# Design review: a minibinder against a DUF434 domain-containing protein

The site on this bacterial DUF434 domain-containing protein posed a problem of mixed chemistry. Leucine, valine, methionine and phenylalanine lay among lysines, arginines and aspartates, so a binder had to cover nonpolar surface while accommodating the charges beside it. The starting design was a helical minibinder of 72 residues.

Target sequence: MLKSESLQIAAEDFRYLLNRGYPRKAALELVGNRYGLTFNERHRLHRGVFSDQDSKWRKARRISFHQIRNKDLAIDGHNVIITLEAGLSGLPLIFGDDGFIRDISGRSGSYRTSERTEEALLLIFEALKRRKPRHTLFLFDAPMSRSGELAKEIRGRLKKEGIPGDARAMKVPEKVLIGFSGIVATTDTAIIDRSKQTVDFAGALLRKRLKPGSILGLRKTPHRSKKIKALTPQGETK

Starting binder sequence: ESFLTRQLKNAANVYVEEYARENGFPQQHGLTDAESERRHAALGALMNPEEREILRQLQELLREAQEEERRQ

In silico complex, binder last:
């Protein structure tokens, strides 16, 4: 059995168990043991596979990137920046069942500033200038690396570019994101599930820049050969 | 009042109303600032220490944002 084929079958079983209401941790352990999955492979399942009900619920509240125009936007700061940095660095990404693109490299605990951080910020600001949300609020978790510095730098750039918004490092930013009255840009499932509307900000930008098939897809397409594209992001080359 | 202050008020309200829903209390919507403060105090008194600490942090953030506005 090909390694990619085994992981696809494992994802199918994991999704089945989740659809039956099995606890996520127990289902992942069962499937991981059943197929002899490595830690990395289990992490890929964890980041990318969800029940059909959860996937449908998240997709129903996820908007297209162009729909942020004239809307209030809150950005889960480190989540979006780290996802962009991973894609720009050629690190592995997954296309989740819920339609969100996620980093699966596991670098969060050793995060440090790189030239990719500046590149990620440039992409974000280019997008804000083009899409023109009404207000953009960046939120960073105060204990995280460089949170205060990033918030200050972003506030300065927002003012310099004439972009309405703010940026803050604070305690409990997730509670402010969940309470946010507009659109929330994040891939964090706990925040997505409690937000009124979401957007995959980093994923939209990465799809425009990454080659087709460079993002792992774990959803098996039913016997419709023309549906293979549903497991990979569409034709982004620039 | 600033955009940030409005969002922090909203965050505190959402947090309290989620507590109410999870604990079987009626939810309330469209409250004035004064009504919200009274509701937060009343429900906050019923919260366990961890829940109360989160509410306190949200209230502190709001107070700080309001103070920043008054200085300007």
């Amino acid at each position: 059995m090909l390694k990619s084929e085994s992981l696809q079958i494992a994802a199918e079983d994991f999704r089945y168990l989740l659809n039956r209401g099995y606890p996520r941790k127990a289902a992942l352990e069962l499937v991981g043991n059943r197929y002899g999955l490595t830690f990395n492979e289990r992490h890929r399942l964890h980041r990318g596979v969800f029940s059909d009900q959860d996937s449908k619920w998240r997709k129903a509240r996820r908007i297209s990137f162009h729909q942020i125009r004239n809307k209030d936007l809150a950005i889960d700061g480190h989540n979006v920046i780290i996802t962009l940095e991973a894609g720009l660095s050629g690190l592995p990404l997954i296309f989740g069942d819920d339609g969100f693109i996620r980093d699966i490299s596991g670098r969060s605990g050793s995060y440090r500033t790189s030239e990719r951080t500046e590149e990620a910020l440039l992409l974000i600001f280019e997008a804000l200038k083009r899409r023109k949300p009404r207000h953009t609020l960046f939120l960073f978790d105060a204990p995280m690396s460089r949170s205060g510095e990033l918030a200050k730098e972003i506030r300065g750039r927002l003012k310099k570019e004439g972009i309405p918004g703010d940026a803050r490092a604070m305690k409990v930013p997730e509670k402010v994101l969940i309470g946010f009255s507009g659109i929330v840009a994040t891939t964090d499932t706990a925040i997505i599930d409690r937000s009124k509307q979401t957007v995959d900000f980093a994923g939209a930008l990465l799809r425009k820049r990454l080659k087709p098939g460079s993002i792992l897809g774990l959803r098996k397409t039913p016997h419709r050969s023309k549906k293979i594209k549903a497991l990979t992001p569409q034709g982004e080359t620039k | 009042e600033s955009f940030l202050t409005r969002q922090l008020k909203n965050a505190a309200n959402v947090y309290v109303e989620e507590y109410a829903r999870e604990n079987g209390f009626p939810q309330q919507h469209g409250l004035t600032d004064a009504e919200s403060e009274r509701r937060h105090a009343a429900l906050g008194a019923l919260m366990n220490p961890e829940e109360r600490e989160i509410l306190r942090q949200l209230q502190e953030l709001l107070r700080e944002a309001q103070e920043e506005e008054r200085r300007q």

All structures and binding effects here, however plausible, were computed rather than measured.

In the starting model, binder helix 1 ran from target strand residues H135 and L137, past V176 and F180, to R194. Binder helix 3 lay along target R168 to K175. Each round edited the baseline, meaning the best design up to that point, and was compared with it. Edits always refer to the binder.

## Round 1: F3V + N10T + L58Q

The F3V + N10T + L58Q variant, set against the baseline, was a far weaker predicted binder. Binder F3 had rested against target D72, H135, L137 and F180, binder N10 had hydrogen-bonded to the backbone of target G179, and binder L58 had covered target V172 and K175. The variant could not be placed reliably. Lost nonpolar surface was a plausible cause, though no single edit could be blamed.

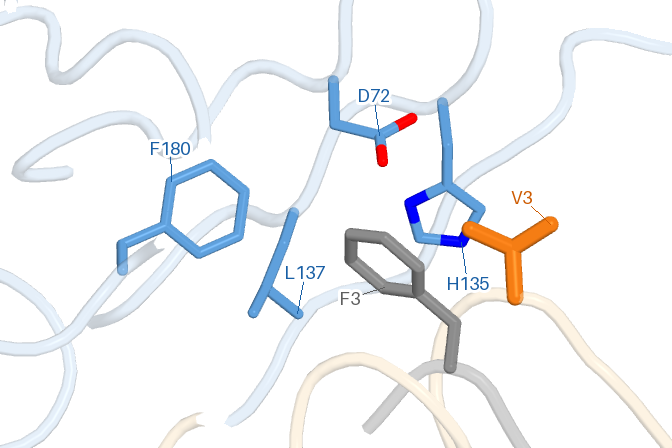
F3V near target D72, H135, L137 and F180, with the old side chain gray, the new one orange and target residues blue. Here and below, any dashes link polar atoms that lie close in one sampled model; a bond that most other predictions lack is treated as absent in the text.

## Round 2: Q57G

Computed against the baseline, Q57G was strongly negative for binding. Binder Q57, in helix 3, had lain against target K171 and V172, and without it no dependable binding arrangement emerged. Glycine offers no side chain and makes a helix more flexible, and either effect could have contributed.

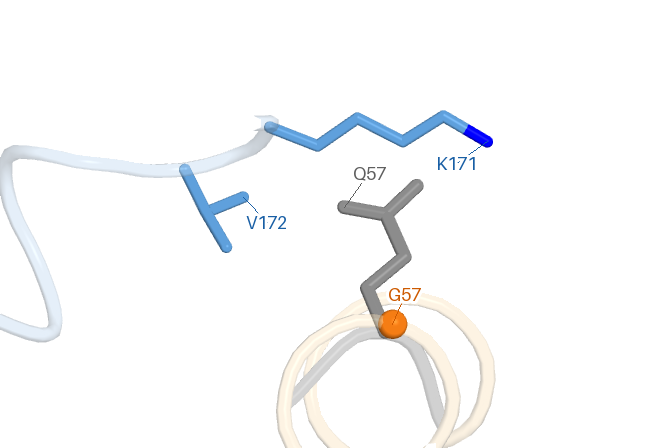
Q57G laid onto the earlier design's pose, beside target K171 and V172.

## Round 3: I54W + E68D

When I54W + E68D was modeled, the complex was greatly destabilized. On binder helix 3, I54 had touched target K175, while E68 had formed a salt bridge with target R168. The variant's position was uncertain. Tryptophan may have been too bulky, or aspartate too short to reach its partner, but the pairing left this unresolved.

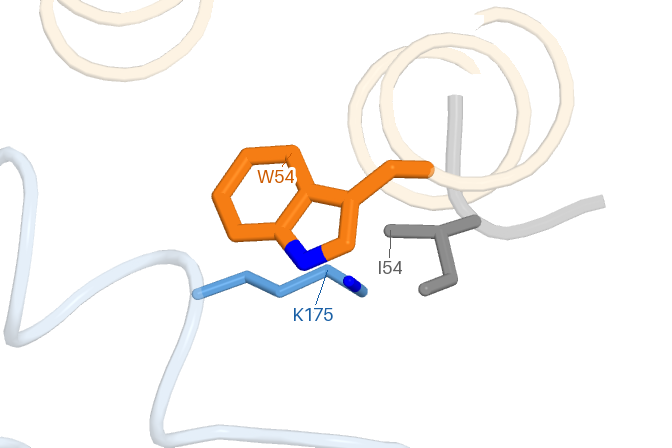
I54W beside target K175.

## Round 4: V14S + Y15D

The computed read on V14S + Y15D was probably a large loss in affinity. On binder helix 1, V14 had covered target G179 and Y15 had lain along target K175. No convincing complex remained. Although aspartate might attract a lysine, the result suggested that small polar residues were poor replacements for this pair's contact surface.

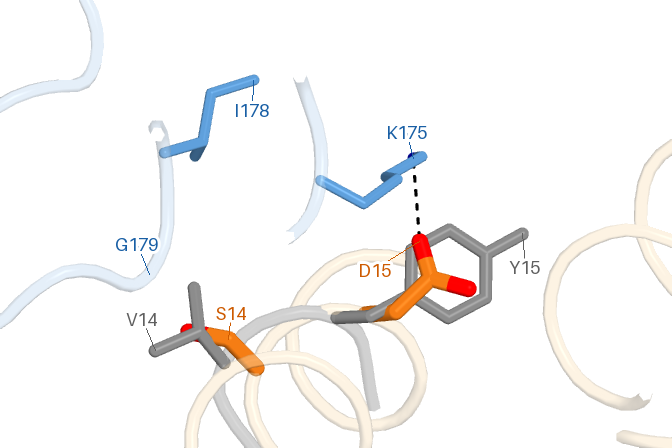
V14S and Y15D with target K175, I178 and G179.

## Round 5: L58W

L58W in the binder was expected to lower affinity sharply. The leucine had fitted against target V172 and K175, whereas the tryptophan variant had no well-defined placement. Since both residues are hydrophobic, the trouble probably lay in size and shape.

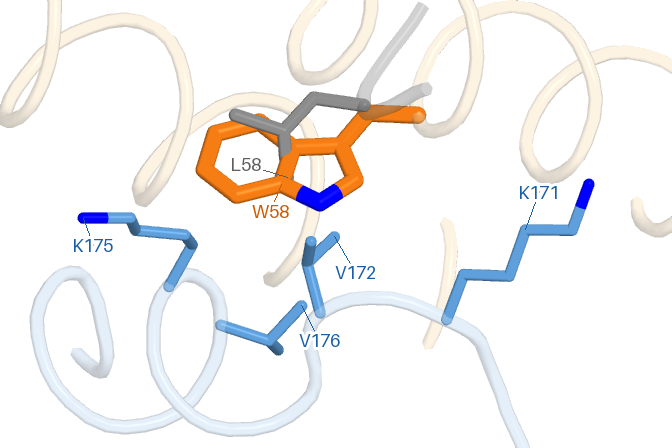
L58W laid onto the earlier design's pose, with target K171, V172, K175 and V176.

## Round 6: L4S

Following L4S, predicted binding was greatly reduced. Binder L4, early in helix 1, had nestled against target L137 and R168, and the serine variant could not be positioned with certainty. Leucine can meet both another leucine and the carbon stem of an arginine, which short, polar serine probably could not do. The starting design remained the baseline.

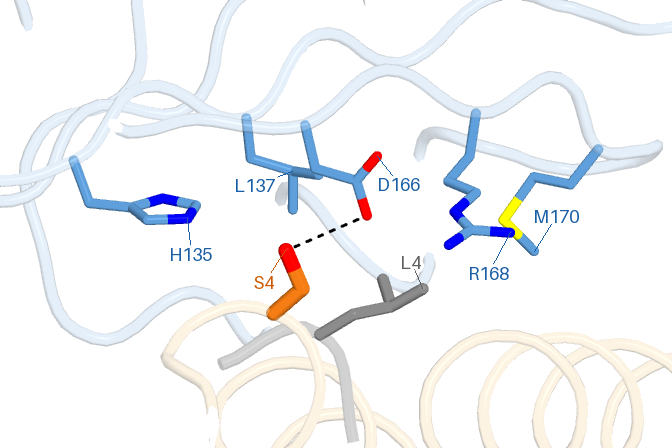
L4S among target H135, L137, D166, R168 and M170.

## Round 7: F25Y

Set against the baseline, the F25Y variant was a stronger predicted binder. This binder loop position had no persistent contact with the target as either phenylalanine or tyrosine, so contacts did not explain the benefit of the added hydroxyl. F25Y was carried forward into the new baseline.

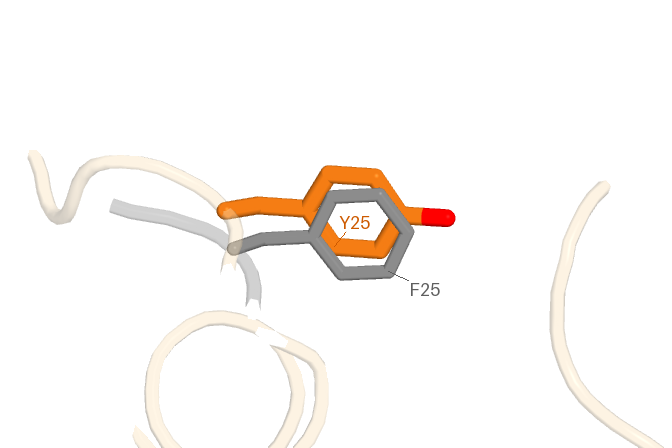
F25Y, with no target residue near enough to be drawn.

## Round 8: L61M

The computed outcome of L61M was negative for binding. Binder position 61, in helix 3, touched target M170 before and after, and binder L8 now reached M170 as well. The extra contact did not make a better design, perhaps because flexible methionine filled the space less firmly than branched leucine. The edit was dropped.

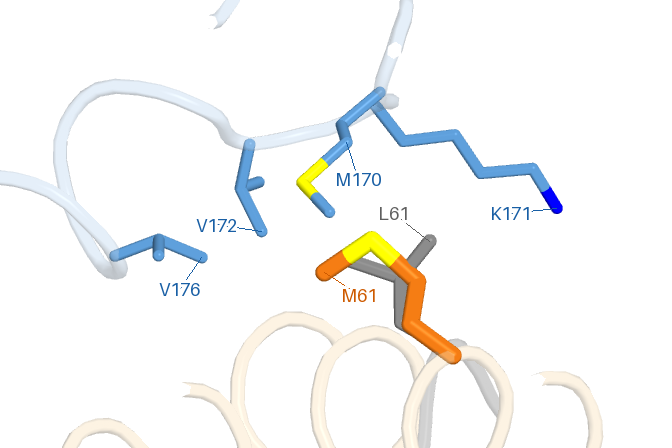
L61M with target M170, K171, V172 and V176.

## Round 9: V14L + E18D

Modeling V14L + E18D gave a much less stable complex. Binder V14 had sat snugly on target G179, but the larger leucine only grazed I178 and G179. Binder D18 kept the salt bridge to target R194, although binder R21 now lay near that same arginine. A poorer fit over the glycine and repulsion between positive charges were both plausible costs, and the surviving salt bridge was no guarantee of predicted affinity.

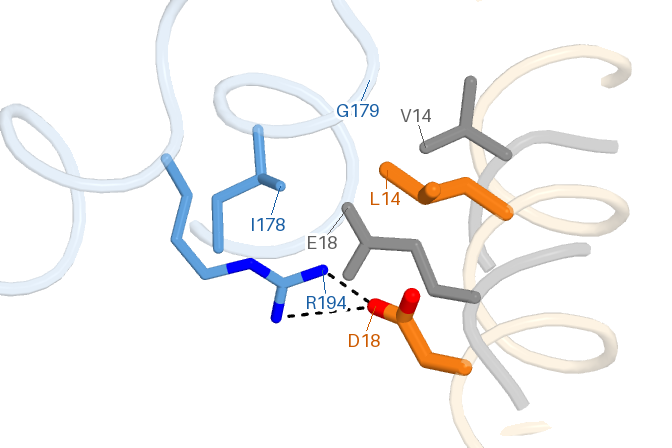
V14L and E18D with target I178, G179 and R194.

## Round 10: L4W + Q7I + L8W

The prediction for L4W + Q7I + L8W read as a probable loss in affinity. Binder W4 kept target L137 but exchanged R168 for G165 and D166. Binder W8 extended from target V176 to L137, R168 and M170. Binder I7 still touched target F180 but lacked the glutamine's hydrogen bonds to target S181.

The binder also shifted. Its L61 gained contact with target R168, and its E64 formed a salt bridge there, while binder I54, Q57 and L58 lost target K175, K171 and V172, respectively. The new contacts apparently did not repay the lost hydrogen bonds and the disturbed seating of helix 3. None of the edits was kept.

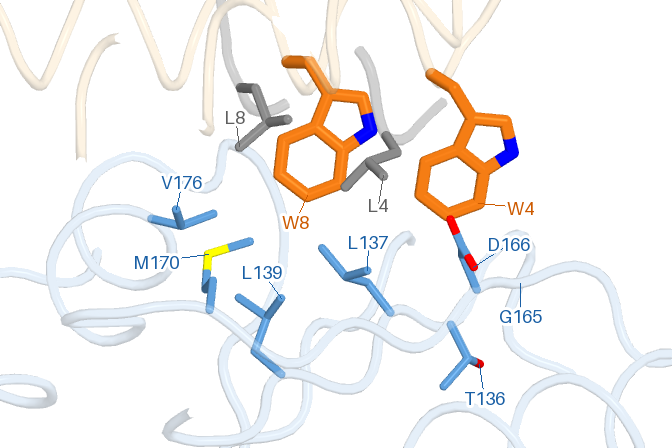
L4W and L8W with target residues including L137, G165, D166, M170 and V176.

## Round 11: L58V

L58V was expected to lower affinity for the target substantially. Binder L58 had spanned target V172 and K175, and with valine the complex became uncertain. Valine is shorter and less suited to a helix. Taken with L58W, this suggested that the position needed a particular shape as well as hydrophobicity.

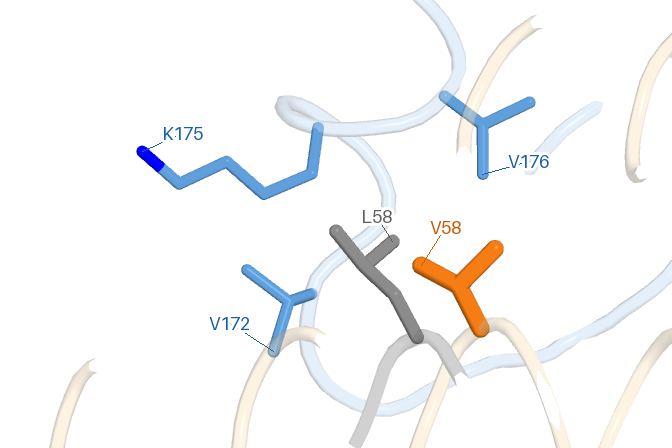
L58V beside target V172, K175 and V176.

## Round 12: F3L + E18I + L58M

After F3L + E18I + L58M, modeled binding was much reduced. In the baseline, binder F3 had met target D72, H135 and F180, binder E18 had paired with target R194, and binder L58 had covered target V172 and K175. No trustworthy arrangement was found for the variant. An aromatic ring, a charge and a branched side chain went at once, so their costs could not be separated.

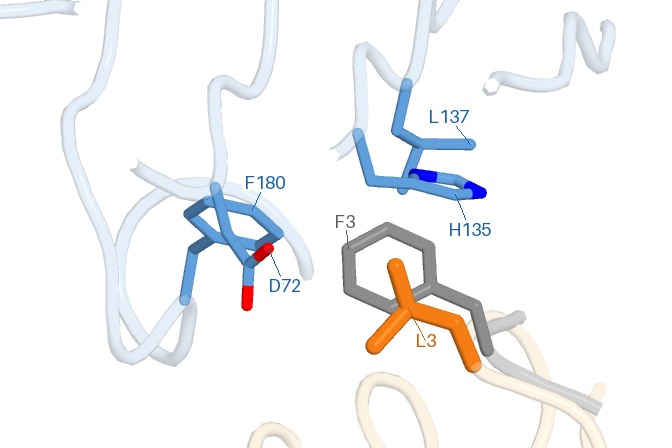
F3L with target D72, H135, L137 and F180.

## Round 13: A11N

The A11N variant was predicted to be a far weaker binder than the baseline. Binder A11 had pressed its methyl group against target V176, and the asparagine variant lacked a reliable placement. Helix 1 probably passed too close to the target here to admit a larger, polar side chain.

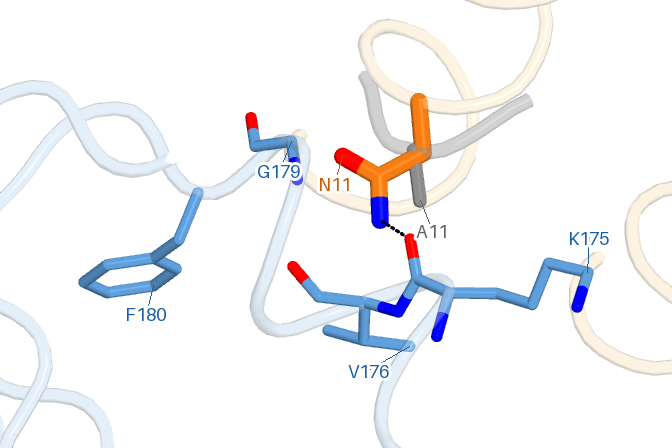
A11N among target K175, V176, G179 and F180.

## Round 14: L8I + E18D + L58V

Computed against the baseline, L8I + E18D + L58V came out heavily negative for binding. Binder I8 only brushed target V176, where leucine had made full contact, and binder V58 kept target K175 but lost V172. Binder D18 preserved the salt bridge with target R194. Looser contact with the target valines was a likely cause, consistent with the large predicted loss from L58V alone.

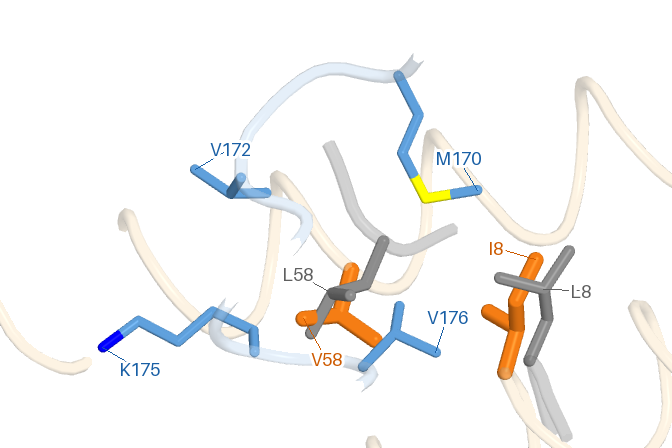
L8I and L58V with target M170, V172, K175 and V176.

## Round 15: N13D + E22R + N23H

When N13D + E22R + N23H was modeled, the complex was stabilized. None of these helix 1 positions held a lasting target contact before or after. Elsewhere, binder F3 regained target L137, a starting contact that the baseline had lacked. The altered charges may have adjusted the helix indirectly, but neither the mechanism nor the responsible edit was established. All three joined F25Y in the baseline.

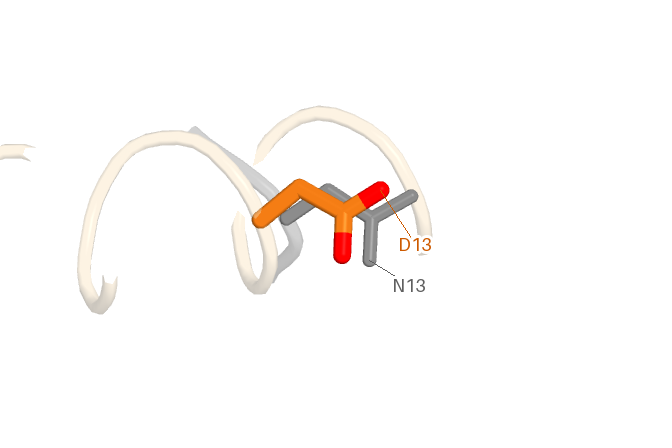
N13D, with no target residue close enough to appear.

## Round 16: A42E + A45R

The computed read on A42E + A45R was probably a gain in affinity. Both positions lay in binder helix 2 and made no consistent target contact in either design, leaving the gain unexplained by the interface. Glutamate and arginine three residues apart can pair along a helix, so a steadier binder fold was one possibility. Both edits were carried forward.

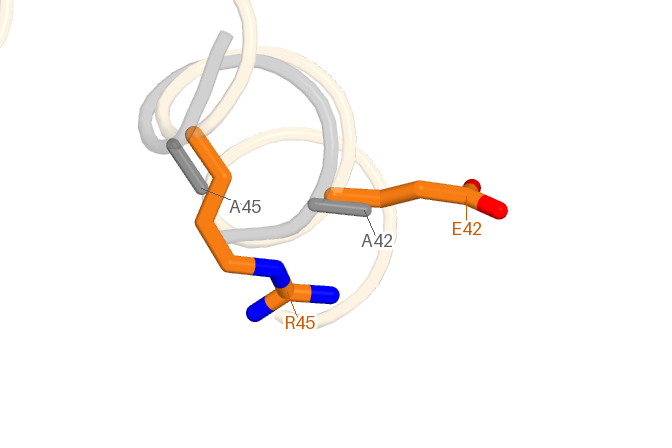
A42E and A45R, with no target residue within drawing range.

## Round 17: L4V

L4V in the binder was expected to lower affinity greatly. Leucine had reached target L137 and R168, whereas valine met only target D166, a poor partner for a nonpolar group. Together with L4S, this suggested that shortening the side chain sacrificed useful reach across the target's strands.

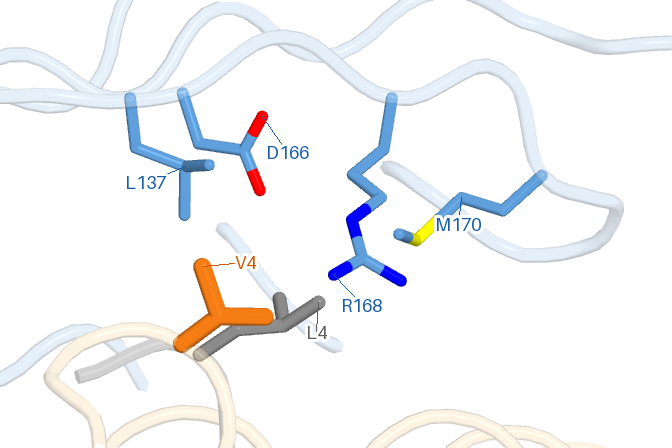
L4V with target L137, D166, R168 and M170.

## Round 18: L58F

Following L58F, predicted binding fell steeply. Binder L58 had lain against target V172 and K175, and the phenylalanine variant could not be placed with assurance. A rigid, flat ring probably matched this spot poorly, in keeping with the shape preference inferred from tryptophan and valine. The edit was discarded.

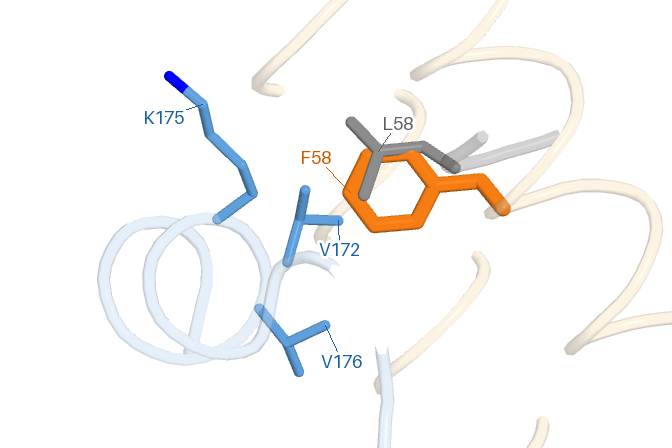
L58F beside target V172, K175 and V176.

## The final design

The best design was the baseline reached in round 16, carrying N13D + E22R + N23H + F25Y + A42E + A45R. It was predicted to bind far better than the start.

Final binder sequence: ESFLTRQLKNAADVYVEEYARRHGYPQQHGLTDAESERRHAELGRLMNPEEREILRQLQELLREAQEEERRQ

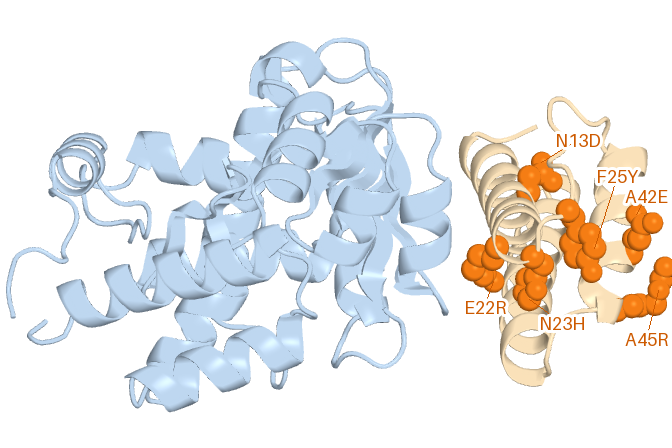
The final complex, with the target pale blue, the binder pale orange and side chains that differ from the start as orange spheres.

## What this target wants from a binder

On binder helix 1, the predictions favored aromatic F3 against target D72, H135, L137 and F180, and the reach of L4 toward target L137 and R168. Binder L8 and small A11 covered target V176, compact V14 sat over target G179, and Y15 lay along target K175. Binder Q7 supplied hydrogen bonds to target S181, and acidic E18 paired with target R194. Several of these positions were edited only in combination, so their individual needs were less certain than those of binder L4 and A11. The starting hydrogen bond from binder N10 was absent in the final model.

On binder helix 3, the predictions favored aliphatic I54 at target K175, Q57 along target K171 and V172, leucine over methionine at position 61 against target M170, and acidic E68 opposite target R168. Binder L58, against target V172 and K175, had the best-supported preference, since valine, phenylalanine and tryptophan each caused a large predicted loss alone.

The predictions argued against shortening the contact leucines, replacing them with bulky rings, or putting polar groups or glycine at closely fitted positions. They favored keeping the contact residues intact and making polar or charged edits away from the interface, where every predicted gain arose, for reasons the contacts left largely unexplained.